# Mutations in a nanobody designed against a Neisseriaceae phage tail assembly protein

Target, a phage tail assembly protein from Neisseriaceae: MAKLKFQPNPTFKLLVSVPIAGQLEDEEVTFTVKYLTRKQLGEMVEKADESLYDYLCRSLKYLVVGWDLDVEFNEQNLDILLDNYPQIPERFKDKYLKEYLGNAEKN

Starting nanobody, numbered sequentially along the chain: QVQLQESGGGLVQPGGSLRLSCSASGSSLSDYDTGWYRQALGKQRELVANISTSGKTNYIDSVKGRFTISRDNAKNMVYLQMNSLKPEDTAVYFCNADDPKSSGSSNGDQYWGQGTQVTVSS

The predicted pose of the binder on its target:
Amino acid sequence: MAKLKFQPNPTFKLLVSVPIAGQLEDEEVTFTVKYLTRKQLGEMVEKADESLYDYLCRSLKYLVVGWDLDVEFNEQNLDILLDNYPQIPERFKDKYLKEYLGNAEKN
Amino acid sequence: QVQLQESGGGLVQPGGSLRLSCSASGSSLSDYDTGWYRQALGKQRELVANISTSGKTNYIDSVKGRFTISRDNAKNMVYLQMNSLKPEDTAVYFCNADDPKSSGSSNGDQYWGQGTQVTVSS
Repeated sequence: MAKLKFQPNPTFKLLVSVPIAGQLEDEEVTFTVKYLTRKQLGEMVEKADESLYDYLCRSLKYLVVGWDLDVEFNEQNLDILLDNYPQIPERFKDKYLKEYLGNAEKN
Repeated sequence: QVQLQESGGGLVQPGGSLRLSCSASGSSLSDYDTGWYRQALGKQRELVANISTSGKTNYIDSVKGRFTISRDNAKNMVYLQMNSLKPEDTAVYFCNADDPKSSGSSNGDQYWGQGTQVTVSS
């Protein structure tokens, strides 16, 4: 019988797959992300006149507290990553919600 | 299976420094991702800094340039050097060891100390 932790860990790892131009295989980035409560997730809303892309980037920057890349994790390098791989914000949000909602897609 | 005990907390003035220590027993810390989390009154526990099994360090933005995590595998210790302390750094600081066999899960096996209070007030 599986036993649920009453309080989840404050962070968890999130694998995000990224399509690479000229390559069949996706590459992966592992982020360390905050575990938000349902109330905290409900507080994350789009601002007036904010594009979906800008919202997804802002949401990602709020949630991410680390990564497995070989460069230092900081805001400048995160901005560079998101500019180089604009597919990441949507894939990140989709993956976060799937993991958070208790999905069984851990392949 | 690893037991953790923090020490080094205390009361300090803004701009001051403290060094937190975490002693481990039962298992070698070199086998775990280890780190420091903090919990301010009425808030959730948040990551501050961590150091991977390979020695790669990571810090949240609010502490970069002020805090340094280090590990001494021979002494089975992990440390957090905290410089230029601010009132917003006030919290209970917890040492953490993340089990590599279940690492990355929100329900994975993690080991925690009891915490050491850091208070920064003028």

All structures and binding outcomes were computed rather than measured.

## Step 1: S105P/N107G

In the binder's CDR3, the S105 backbone hydrogen-bonded to target N9, while N107 lay against target K5 and bonded to its backbone. The S105P/N107G variant was predicted to bind about as well as the starting design, which remained the reference. It could not be placed reliably, so its contacts offered no explanation.

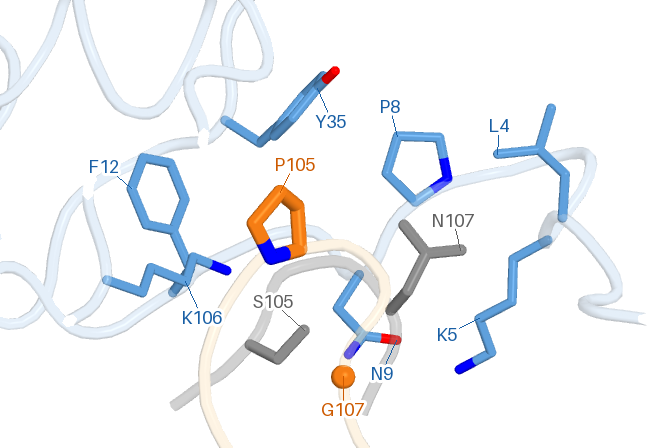
S105P/N107G overlaid on the reference pose near target K5, N9 and F12, with old side chains gray, new ones orange and target residues blue. In every panel, a dashed line is a polar contact in that particular model; the text counts only contacts that most of the models share.

## Step 2: N107V/G108Q

N107V/G108Q altered binder N107 and its neighbor G108, whose backbone hydrogen-bonded to target K5 and N9. The variant showed poorer predicted binding than the reference. Its pose was uncertain, but replacing glycine may have restricted the loop's conformation.

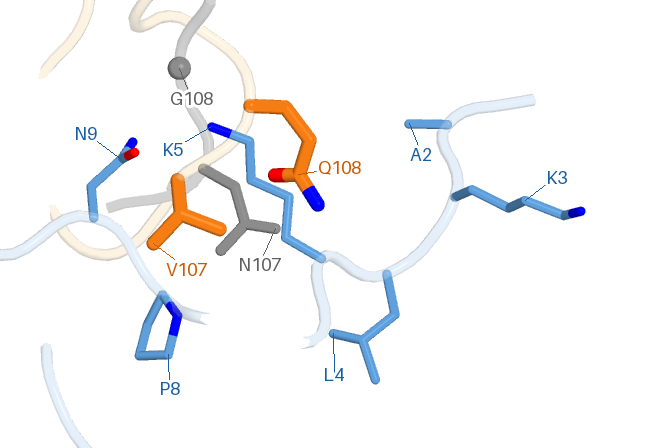
N107V/G108Q near target K5, P8 and N9.

## Step 3: K56N/N107G

Binder K56, in CDR2, hydrogen-bonded to the backbone of target D68 and L69, and binder N107 contacted target K5. K56N/N107G was predicted to reduce affinity and was dropped. No dependable pose emerged, leaving the cause unresolved.

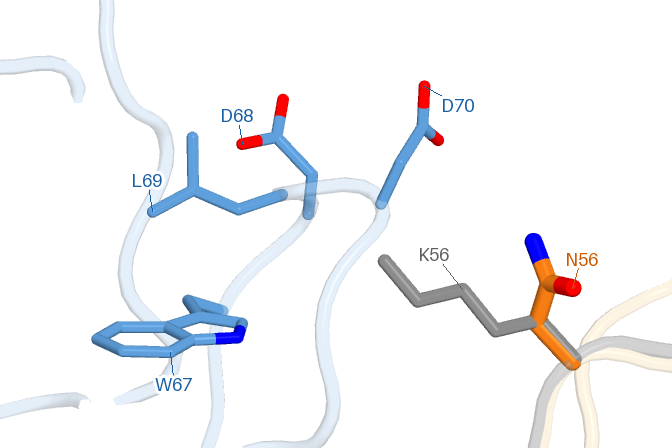
K56N overlaid on the reference pose near target D68 and L69.

## Step 4: S103Y/S105P

In CDR3, S103 only grazed target K13, and the S105 backbone bonded to target N9. Following S103Y/S105P, the modelled complex was far more stable, and this variant became the reference.

Y103 rested against target K13, L15 and T30, and P105 against target F12, Y35 and E99. Binder S106 lost its packing and a backbone bond, but binder D98 gained a salt bridge to target K13, and binder Q110 and W112 gained hydrogen bonds to target T11 and N9, respectively. The two rings probably buried nonpolar surface that serines could not cover, although neither mutation was tested alone.

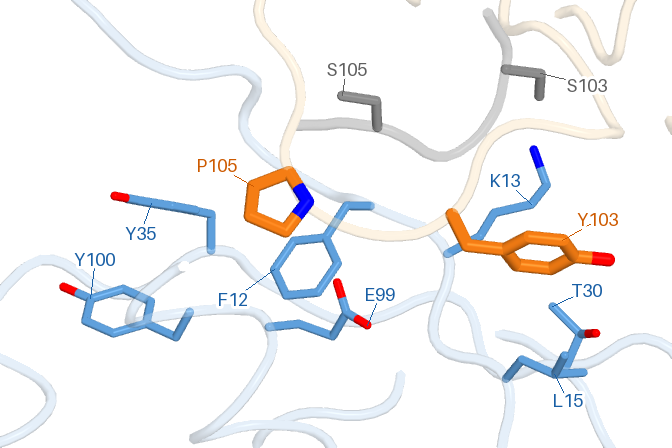
S103Y/S105P near target F12, K13, L15 and Y35.

## Step 5: S52L/K56T

In CDR2, S52 had no persistent target contact, and K56 bonded to the backbone of target L69. The S52L/K56T variant was predicted to bind far better and became the reference, retaining S103Y/S105P.

L52 packed against target D68, while T56 made only glancing contacts. Binder N58 shifted its hydrogen bond from the backbone of target V65 to that of W67 and settled against target G66. The backbone of binder D99 also bonded to target K13. Added leucine packing and a shorter residue at 56 may together have seated CDR2 more closely.

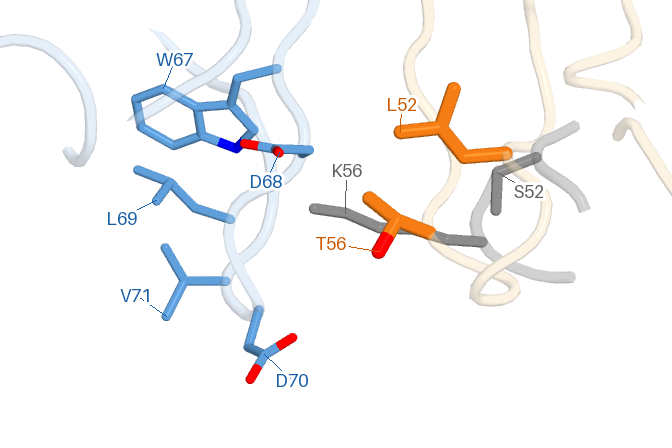
S52L/K56T near target W67, D68 and L69.

## Step 6: L52R/Y103V

Binder L52 contacted target D68, and binder Y103 covered target K13, L15 and T30. The L52R/Y103V variant showed much poorer predicted binding than the reference. R52 kept the packing and bonded to target T32, but brought a positive charge near target K13, while V103 scarcely reached the target. Repulsion and lost ring packing probably both contributed.

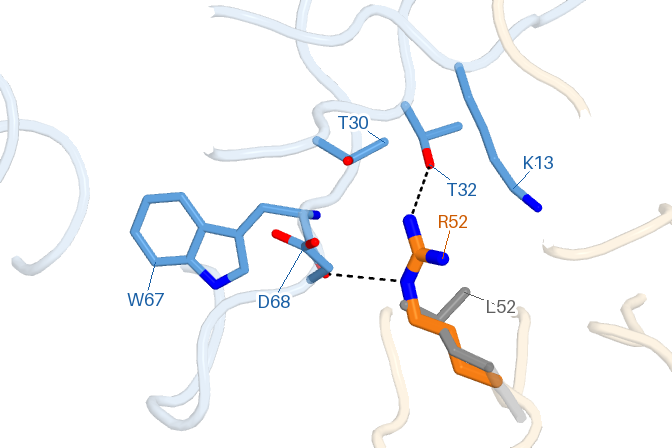
L52R near target K13, T32 and D68.

## Step 7: N58I/G104S

Binder N58 engaged target G66 and W67, and binder G104 shared a backbone-to-backbone hydrogen bond with target K13. N58I/G104S was computed to be strongly affinity-reducing. The pose was unreliable, but isoleucine cannot form side-chain hydrogen bonds, and serine may have disturbed a backbone shape suited to glycine.

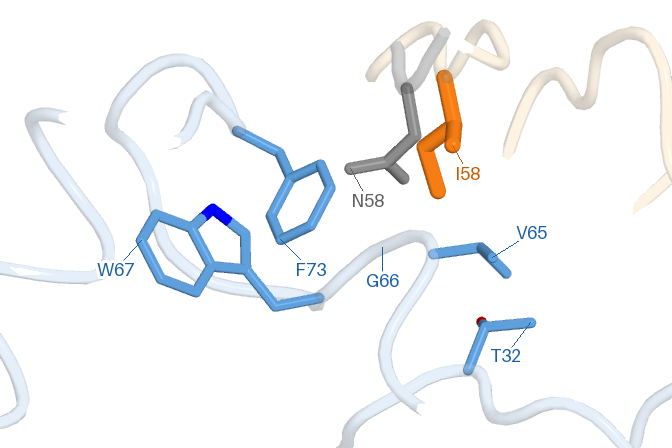
N58I near target G66, W67 and F73.

## Step 8: S102E/P105Q

In CDR3, S102 brushed target K13, and P105 sat against target F12, Y35 and E99. Following S102E/P105Q, the modelled complex was less stable. E102 stayed peripheral, and Q105 retained only target Y35. The loss of proline's packing and rigidity plausibly outweighed new packing between binder D33 and target K13.

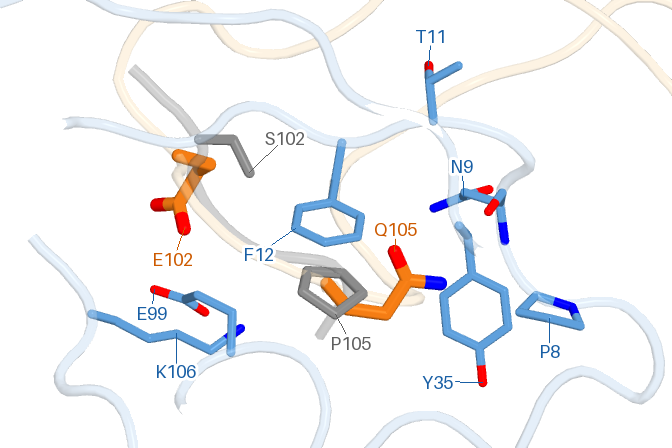
S102E/P105Q with target F12, Y35 and E99.

## Step 9: T57I/S102R

Binder T57, in CDR2, made no lasting contact, and binder S102 lay at the edge of target K13. The T57I/S102R variant was predicted to bind worse than the reference. Neither new residue engaged the target further, although binder T56 gained packing against target D68. The contacts did not explain the decline.

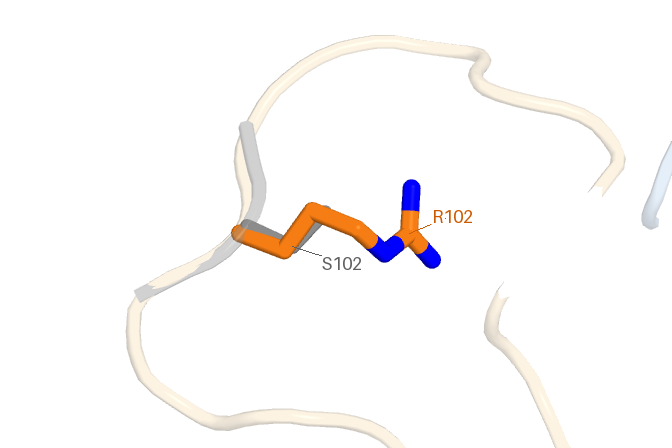
S102R, with no target residue close enough to be drawn.

## Step 10: D99G/G104E

The backbones of CDR3 residues D99 and G104 both hydrogen-bonded to target K13. The D99G/G104E variant showed much poorer predicted binding. Neither replacement held a contact, and binder Y103 lost its packing against target K13. Side-chain changes can break backbone bonds by reshaping a loop, which probably happened here.

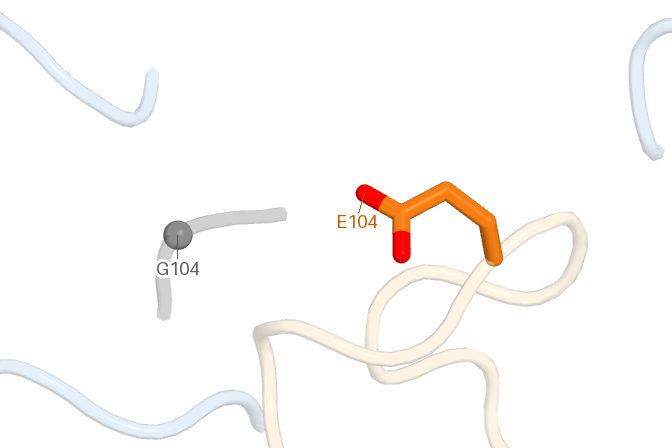
G104E, with the reference binder overlaid on the new pose and no target residue close enough to be drawn.

## Step 11: N50A/Q110L

N50, in CDR2, lightly touched target T32, while Q110, in CDR3, lay against target N9 and bonded to the backbone of target T11. N50A/Q110L was predicted to reduce affinity sharply. A50 made no stable contact, L110 kept only the packing, and binder W112 lost its bond to target N9. The missing hydrogen bonds were a likely cause, though N50A may have contributed.

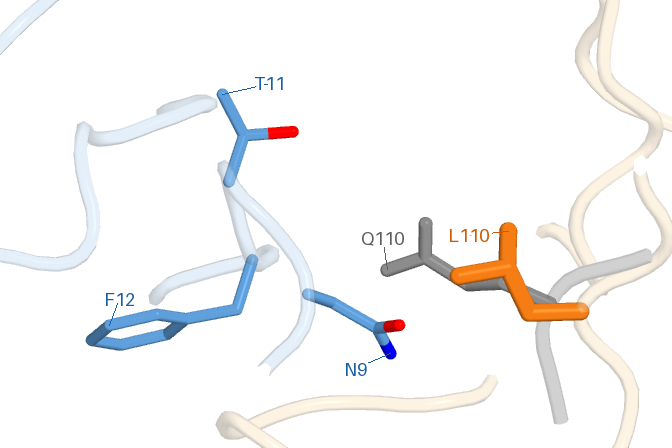
Q110L near target N9, T11 and F12.

## Step 12: D33Q/P105W

Binder D33, in CDR1, formed a salt bridge with target K13, and binder P105 contacted target F12, Y35 and E99. Following D33Q/P105W, the modelled complex was far less stable. Its geometry was uncertain, but neutral glutamine cannot form a salt bridge, and tryptophan may have been too bulky for the proline site.

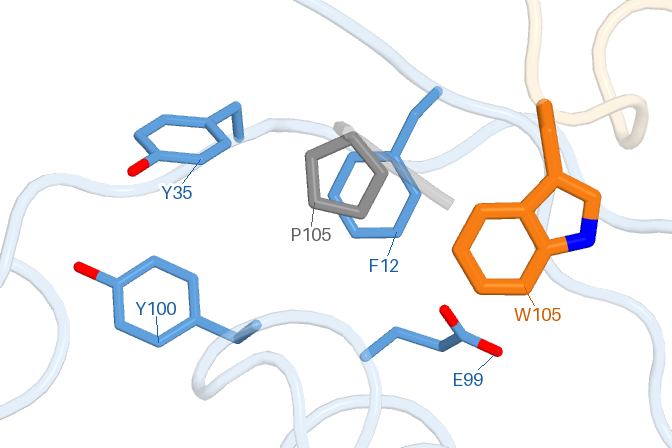
P105W overlaid on the reference pose near target F12, Y35 and E99.

## Step 13: N58Y/Y103M

Binder N58 met target G66 and the W67 backbone, while binder Y103 spanned target K13, L15 and T30. The N58Y/Y103M variant was predicted to bind far worse.

Y58 lay against target V65 and F73 without the hydrogen bond, and M103 missed target L15. Binder L52 moved from target D68 to W67, and binder K64 and D99 lost hydrogen bonds. The larger residue at 58 may have displaced CDR2, a cost that new packing by binder L47 and T56 apparently did not offset.

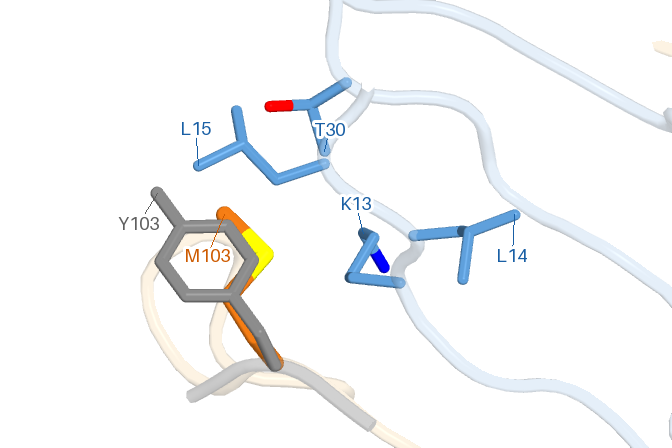
Y103M near target K13, L15 and T30.

## Step 14: N58S/P105F

N58S/P105F replaced the binder amide that bonded to target W67 and the proline beside target F12, Y35 and E99. The variant showed much poorer predicted binding. No trustworthy pose was obtained; serine may have been too short to keep the bond, and phenylalanine too large for its site.

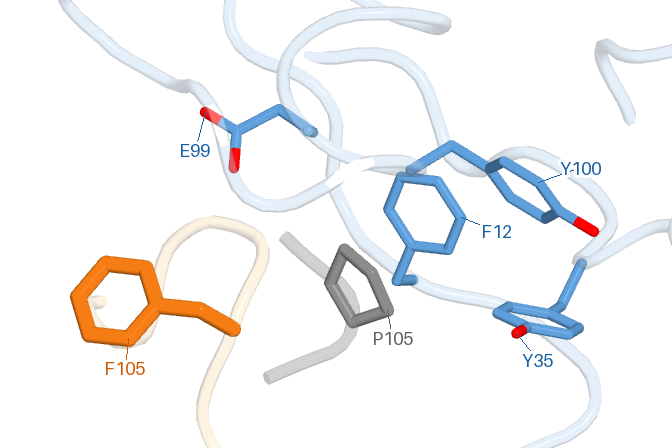
P105F overlaid on the reference pose near target F12, Y35 and E99.

## Step 15: Y103S/P105S

Y103S/P105S restored the starting serines in place of the CDR3 rings that covered the patches around target L15 and F12. It was computed to be strongly affinity-reducing. S103 had no persistent contact, and the S105 backbone again bonded to target N9. Binder S106 and N107 recovered some earlier contacts, while binder D99 and W112 lost hydrogen bonds. This supported a joint contribution from the two rings, even with S52L/K56T present.

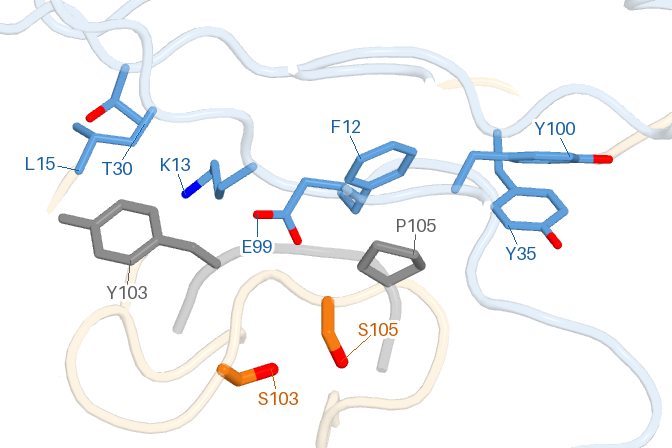
Y103S/P105S near target F12, K13, L15 and Y35.

## Step 16: N58T/P100E

Binder N58 engaged target G66 and W67, whereas P100, in CDR3, only skimmed target K13. Following N58T/P100E, the modelled complex was far less stable. T58 touched target G66 and F73 but lacked the bond to W67, and E100 remained marginal. The missing bond or a more flexible CDR3 could have been responsible.

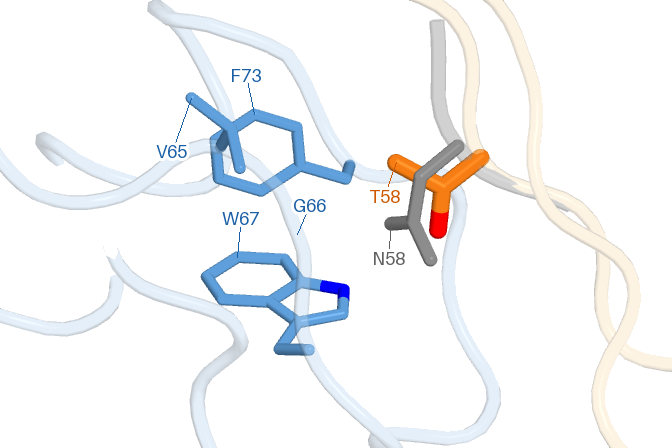
N58T near target G66, W67 and F73.

## Step 17: N58T/Y103R

Binder N58 bonded to the backbone of target W67, and binder Y103 lay across target K13, L15 and T30. The N58T/Y103R variant was predicted to bind far worse than the reference. T58 again lacked the bond, R103 only brushed the tyrosine's partners, and binder D99 lost its bond to target K13. Both loops had probably loosened their hold.

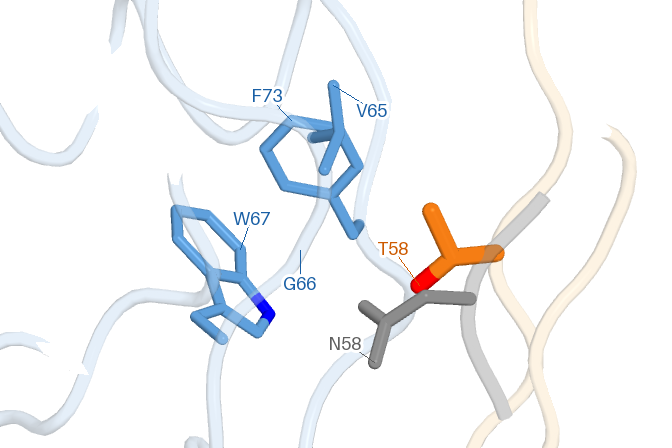
N58T beside target V65, G66 and W67.

## Final design

The best design was that of step 5, carrying S52L/K56T/S103Y/S105P. It was predicted to bind far better than the starting nanobody, and its interface was modelled with confidence.

Final sequence: QVQLQESGGGLVQPGGSLRLSCSASGSSLSDYDTGWYRQALGKQRELVANILTSGTTNYIDSVKGRFTISRDNAKNMVYLQMNSLKPEDTAVYFCNADDPKSYGPSNGDQYWGQGTQVTVSS

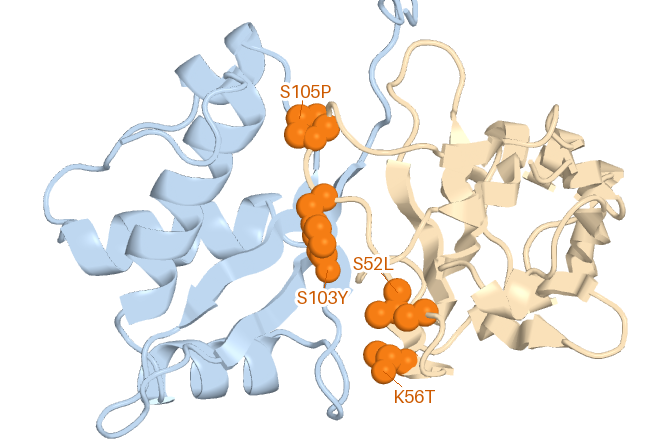
The final complex, with the target pale blue, the binder pale orange and the S52L/K56T/S103Y/S105P side chains as orange spheres.

The predictions favored a binder that surrounded target K13 with salt bridges from D33 and D98 and backbone hydrogen bonds from D99 and G104. In CDR3, they favored an aromatic ring at 103 across target K13, L15 and T30, a compact proline at 105 against target F12, Y35 and E99, and a glutamine at 110 reaching the backbone of target T11. In CDR2, they favored leucine at 52, paired with threonine at 56, and an asparagine at 58 bonding to the backbone of target W67. Framework residues Y37, R45 and W112 enclosed target P10 but were never varied.

Disfavored designs placed arginine near target K13, replaced binder N58 or G104, removed the ring at 103, or exchanged P105 for a polar or bulky aromatic residue. Because all mutations were made in pairs, these preferences for individual positions remained inferences.